A glutamate on a helix, hydrogen-bonded to the backbone of the binder's CDR2 loop, marks the site examined here on 50S ribosomal protein L38e from the TACK group. The binder is a nanobody. All structures and outcomes below are model predictions, plausible but unconfirmed by measurement.

Target sequence: MIDRCNEMPQEIKDREEFLKKMEYAEKIIVVRRLPRYIKIKARTKRRLYTIKLYDEKEAEEILKHAKVDVIEY

Starting binder, numbered sequentially rather than by an antibody scheme: QVQLVESGGGLVQPGGSLRLSCAASRSISGAISAGWYRQAPGKERESVASHGLLGTTDYADSVKGRFTISRDNAKNTVYLQMNSLKPEDTAVYYCTTRANARSPPSWGQGTQVTVSS

This is the structural model for those sequences.
Amino acid sequence: MIDRCNEMPQEIKDREEFLKKMEYAEKIIVVRRLPRYIKIKARTKRRLYTIKLYDEKEAEEILKHAKVDVIEY
Amino acid sequence: QVQLVESGGGLVQPGGSLRLSCAASRSISGAISAGWYRQAPGKERESVASHGLLGTTDYADSVKGRFTISRDNAKNTVYLQMNSLKPEDTAVYYCTTRANARSPPSWGQGTQVTVSS
């Protein structure tokens, strides 16, 4: 049975490209593992998009654009 | 809609301290911003302090080093610790939070802070 293809998570390295995916996110998830990294995940209908960051200020600048509530893990 | 209730205002002498609290009616753990504004009589409302989701803070130049904003997500409360108070800090202080970029900010009703001998 293959009704729908949920793609494997896709890492996006470019900030502006990630912001475009966030426009369509149904859920935004933040995973904080500092000092190693922070990941922001945009769950869209098609795929889970992830950006990996190393700086809280950059992560907060991205999160200011969240159009849905953010869940932190 | 989150409801915000400020407390901790009052009359204090110059050099004194106050701690303002802002109790939220529901979880603020995912809110992208929380902050404090103030408005003195005859003046425009101005930003005092802001606290981002990840803990990044920003302060007005006039309060840097004297005021500290913090957020306690477990208690759904935002704090403003005000030290070394000056008469020019006299104002009504308003708490604000924003859930996400699509949501309008929520505002409290304000709490009066008066710094006078």

That glutamate is Glu60, and it meets binder residues Leu53, Leu54, Gly55 and Thr56. From CDR1, Ile32 rests against target Lys64, while Asn100, Ala101 and Arg102 of CDR3 follow the target from His65 to Asp69. Every substitution is in the binder, and each mutant is compared with the reference, the best design up to that point.

Following Ser33→Glu in CDR1, predicted affinity for the target increases greatly. Neither side chain holds a lasting contact with the target, so the interface offers no direct explanation, although an effect on loop shape or overall charge is possible. This mutant becomes the reference.

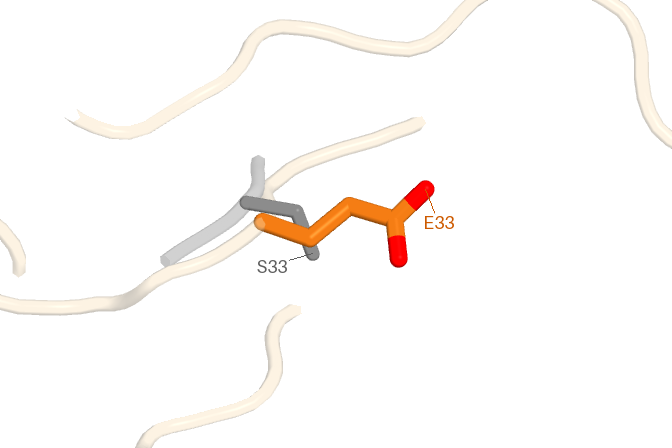
Ser33→Glu, with the old side chain gray and the new one orange; target residues, blue in the close-ups, are too distant to appear here. Throughout, dashed lines are the polar contacts of just the one model drawn; the text follows the consensus of the predictions, so the two can differ.

The Thr56→Val mutant has increased computed affinity relative to the reference. Valine gives up the threonine hydroxyl's hydrogen bond to target Glu60, but keeps the backbone bond and extends its packing from Lys57 and Glu60 to Glu56. A small nonpolar group may suit the hydrocarbon stems of these charged residues. Val56 is carried forward.

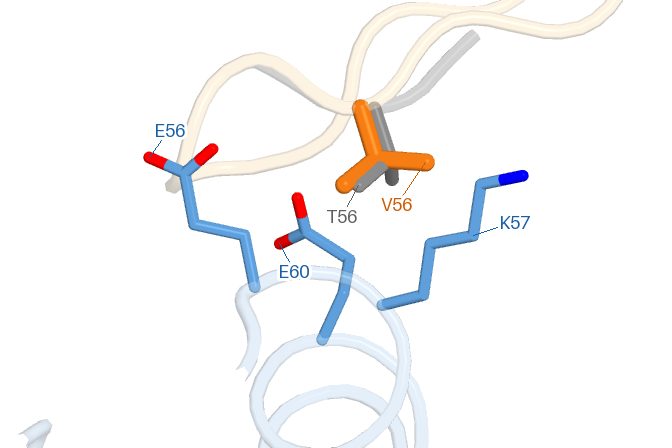
Thr56→Val beside target Glu56, Lys57 and Glu60.

Leu53→Ala/Arg102→Gln is predicted to be a much weaker binder, and the model cannot place it reliably. In the reference, Leu53 lies against target Val70 and Arg102 against Lys67. Shortening both side chains could remove packing in both loops, but their shares of the loss cannot be separated.

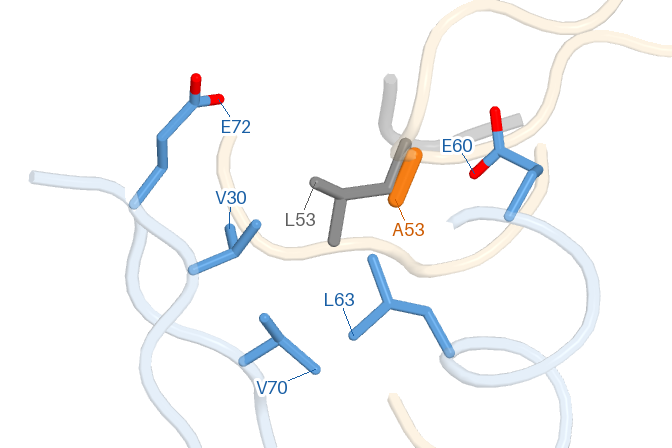
Leu53→Ala, laid onto the earlier design's pose, with target Val30, Glu60, Leu63, Val70 and Glu72.

If Asp58→His were made in CDR2, binding would probably be severely compromised. Neither residue engages the target steadily, so contacts do not account for the result. Losing a negative charge near target Lys64 is one possible cause.

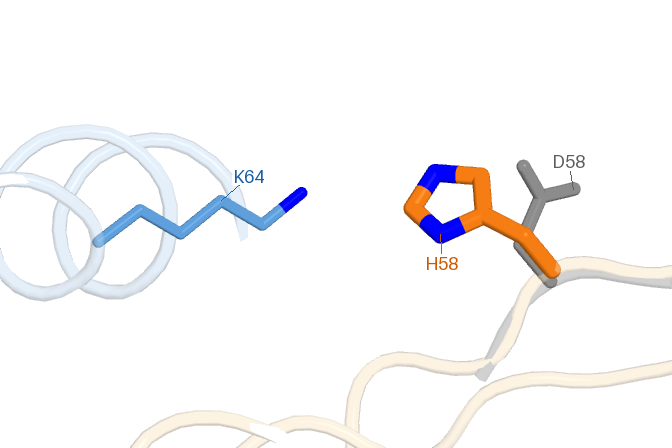
Asp58→His near target Lys64.

With Asn100→Gly, modelled affinity decreases sharply, and no dependable pose emerges. The asparagine packs against target Lys67 and Val68 and hydrogen-bonds to Asp69. Glycine has no side chain to do either, and its flexibility may also loosen CDR3.

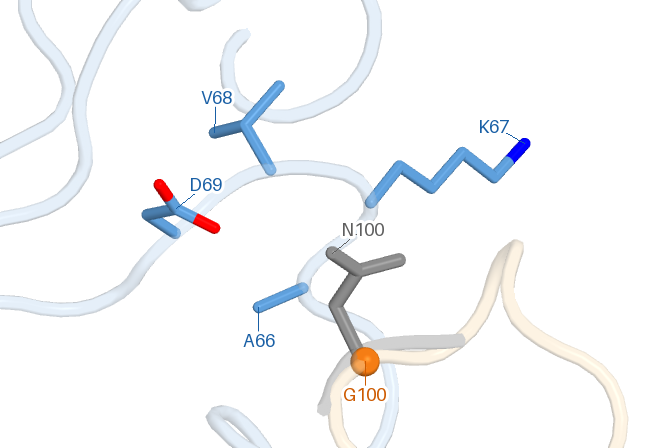
Asn100→Gly beside target Ala66, Lys67, Val68 and Asp69.

The Val56→Thr/Ala99→Arg mutant roughly matches the reference in predicted affinity. Thr56 restores the side-chain hydrogen bond to target Glu60, and Arg99 forms a salt bridge with Asp69, which alanine only grazes. Because threonine was the poorer residue earlier, a gain from arginine may be offsetting it, though that remains an inference. Neither substitution is kept.

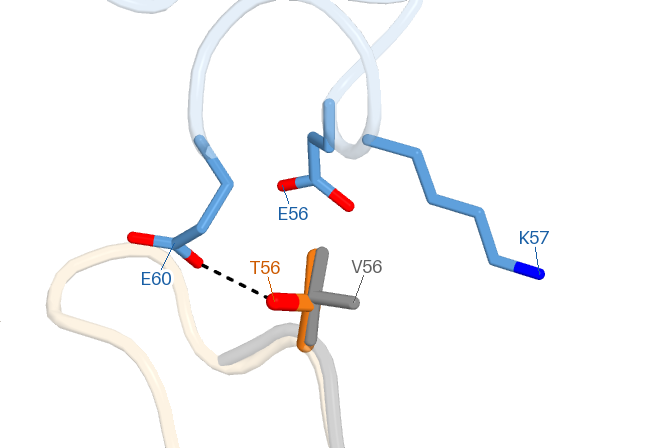
Val56→Thr beside target Glu56, Lys57 and Glu60.

Leu54→Ile/Val56→Leu is expected to bind far more weakly, and its position on the target is uncertain. In the reference, Leu54 sits among target Val30, Arg32, Ala59, Glu60 and Leu63, with backbone hydrogen bonds to Arg32 and Glu60. Both substitutions preserve hydrophobicity but alter branching or length, which suggests that shape matters at one or both positions.

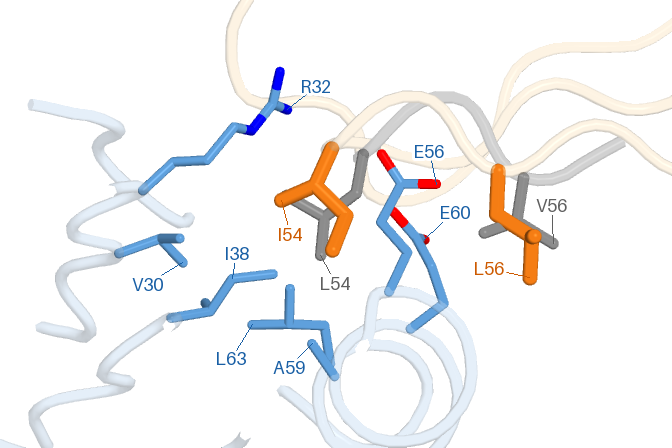
Leu54→Ile/Val56→Leu with target Val30, Arg32, Ile38, Glu56, Ala59, Glu60 and Leu63.

Introducing Val56→Lys/Ala101→Ile would probably impair binding badly, and the modelled pose is again unreliable. Ala101 normally touches target His65 and makes a backbone-to-backbone hydrogen bond with Ala66, a close approach that isoleucine could obstruct. Lysine brings a long, charged chain next to target Lys57, albeit with glutamates nearby. Either change could be responsible.

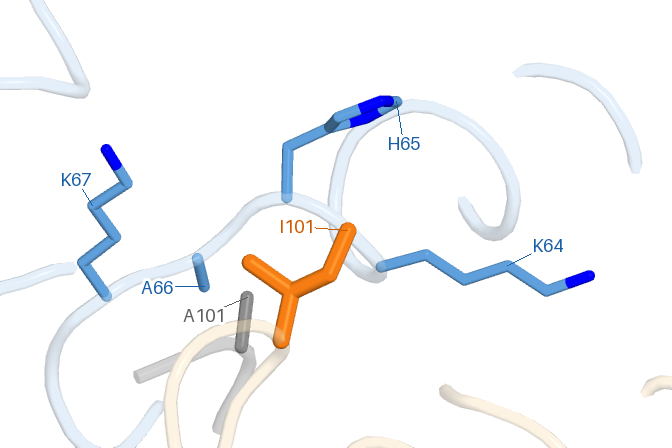
Ala101→Ile, laid onto the earlier design's pose, with target Lys64, His65, Ala66 and Lys67.

After Arg98→Lys/Ser103→Arg, computed affinity increases. Neither CDR3 position makes a persistent target contact before or after, so the gain is unexplained by contacts and belongs to the pair. Both substitutions join Glu33 and Val56 in the new reference.

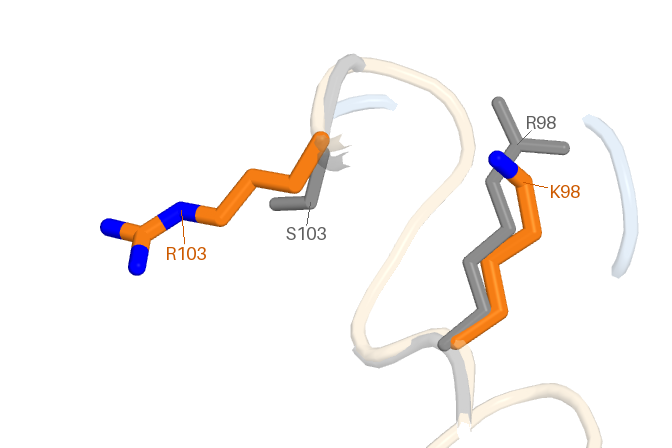
Arg98→Lys/Ser103→Arg, with no target residue near enough to be drawn.

The Gly30→Lys/Leu54→Tyr mutant shows greatly decreased predicted affinity and no trustworthy binding mode. Gly30 of CDR1 only brushes target Val70, whereas Leu54 is closely surrounded. A large ring with a polar hydroxyl may fit that pocket poorly, but replacing the glycine could also disturb CDR1.

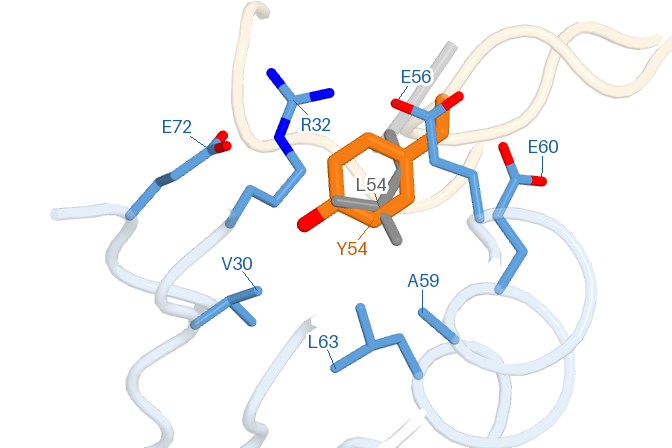
Leu54→Tyr among target Val30, Arg32, Glu56, Ala59, Glu60, Leu63 and Glu72.

Leu54→Ile/Arg102→Leu is a far weaker binder in the model. Ile54 keeps the backbone bonds to target Arg32 and Glu60, but trades contact with Val30 for Glu56. Leu102 still lies against Lys67, while binder Asn100 loses its hydrogen bond to Asp69. Both mutants containing Ile54 thus fare poorly, although neither tests it alone.

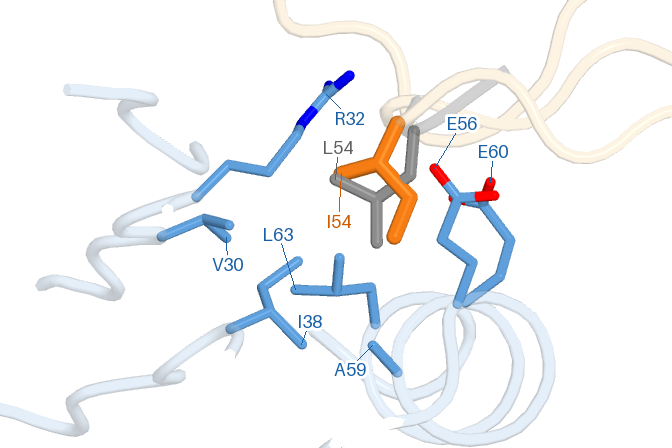
Leu54→Ile among target Val30, Arg32, Ile38, Glu56, Ala59, Glu60 and Leu63.

Were Arg102→Trp made alone, binding would probably suffer heavily. Tryptophan packs against target Lys67 as arginine does, so the contacts leave the loss unexplained. Since the mutants carrying glutamine or leucine here also do badly, arginine's charge or flexible reach may matter.

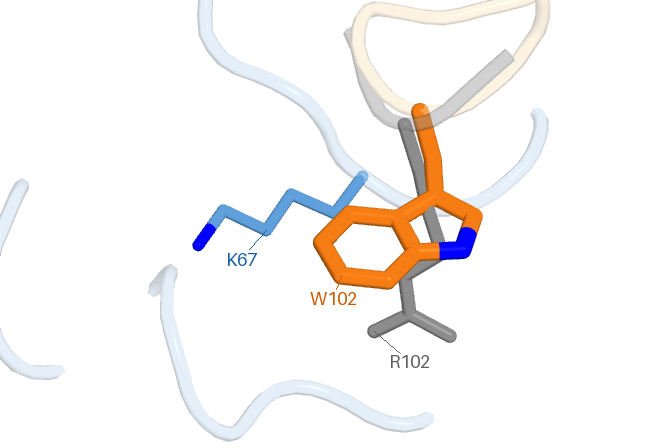
Arg102→Trp beside target Lys67.

Following Ile32→Gln/Ala99→Asn, predicted affinity falls steeply. Gln32 stays against target Lys64 and adds hydrogen bonds to the backbone of Leu63 and Lys64, while Asn99, like alanine, scarcely reaches Asp69. The added bonds evidently do not make up for whatever the pair costs.

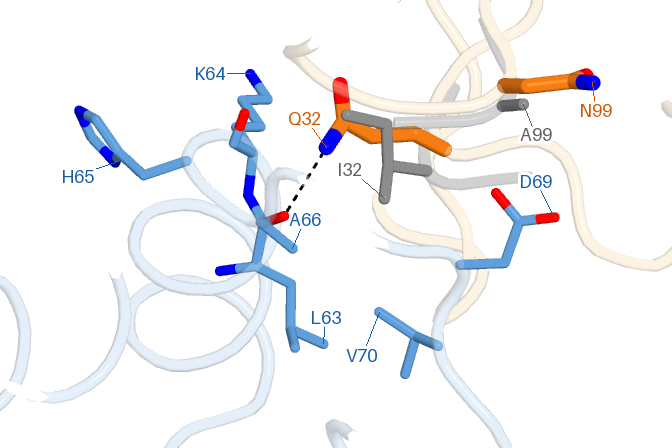
Ile32→Gln/Ala99→Asn with target Leu63, Lys64, His65, Ala66, Asp69 and Val70.

The single mutant Ile32→Gln has much lower computed affinity than the reference, so this substitution suffices for a large loss. Its amide bonds to the backbone of target Leu63, Lys64 and Ala66. Such bonds may merely replace those made with water, while isoleucine's nonpolar fit against Lys64 is given up.

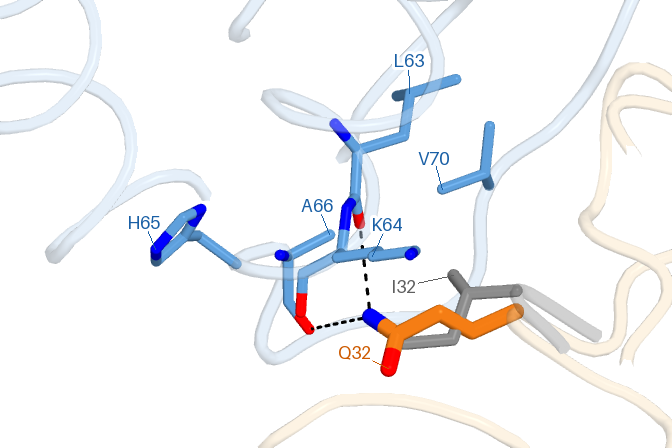
Ile32→Gln with target Leu63, Lys64, His65, Ala66 and Val70.

Ile32→Phe is predicted to be a much weaker binder. The ring reaches target Leu63 as well as Lys64, but binder Leu54 loses contact with Val30. Hydrophobicity alone therefore seems insufficient at position 32, where extra bulk may shift CDR2.

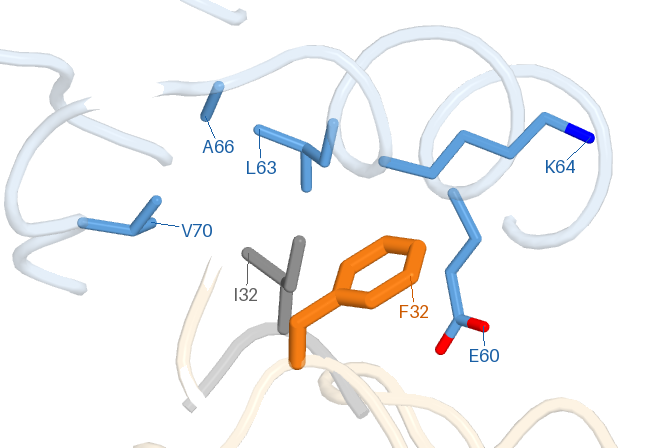
Ile32→Phe with target Glu60, Leu63, Lys64, Ala66 and Val70.

If Leu54→Phe were made, binding would probably be strongly compromised. Phenylalanine retains leucine's packing partners and reaches target Ile38 and Glu56 too. However, the backbone bond to Arg32 passes from binder position 54 to Leu53, which loses contact with Val70. The larger ring appears to fit only by displacing the loop.

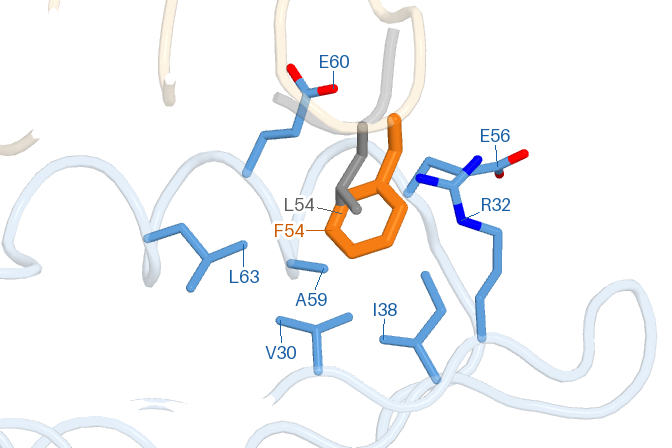
Leu54→Phe among target Val30, Arg32, Ile38, Glu56, Ala59, Glu60 and Leu63.

The best design overall is Ser33→Glu/Thr56→Val/Arg98→Lys/Ser103→Arg. It is predicted to bind far better than the starting nanobody, with moderate confidence in its modelled interface.

Final sequence: QVQLVESGGGLVQPGGSLRLSCAASRSISGAIEAGWYRQAPGKERESVASHGLLGVTDYADSVKGRFTISRDNAKNTVYLQMNSLKPEDTAVYYCTTKANARRPPSWGQGTQVTVSS

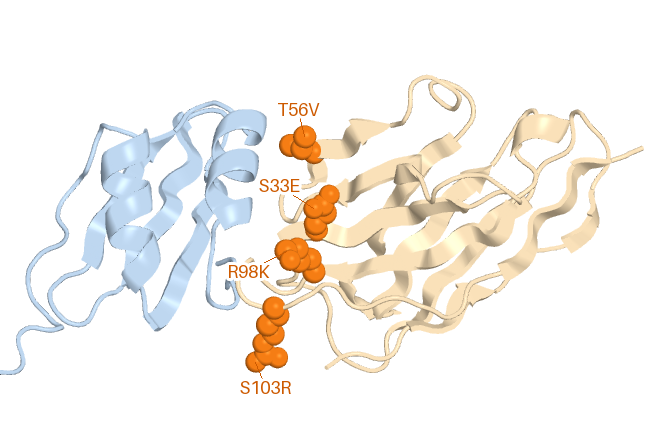
The final complex, with the target pale blue, the binder pale orange and the side chains that differ from the start as orange spheres.

For this target, the predictions favor a CDR2 whose backbone, from Leu53 to Val56, hydrogen-bonds to Glu60 and whose side chains are aliphatic. Leucine is preferred at binder position 54, in the pocket formed by target Val30, Arg32, Ala59, Glu60 and Leu63. Valine suits position 56 against the helix, and isoleucine suits position 32 against target Lys64. In CDR3, they favor Asn100 bonded to target Asp69 and Arg102 alongside Lys67. Leu53 on target Val70 and the small Ala101 near His65 and Ala66 also carry the interface, though each is tested only in combination. Outside the steady contacts, the model prefers Glu33, Asp58 and the Lys98/Arg103 pair, for reasons that remain unclear.

The predictions argue against aromatic rings at binder positions 32, 54 and 102, glutamine at 32, histidine at 58 and removal of the side chain at 100. Extra hydrogen bonds or wider packing do not by themselves raise predicted affinity here, and preserving the close fit of the loops appears to matter more.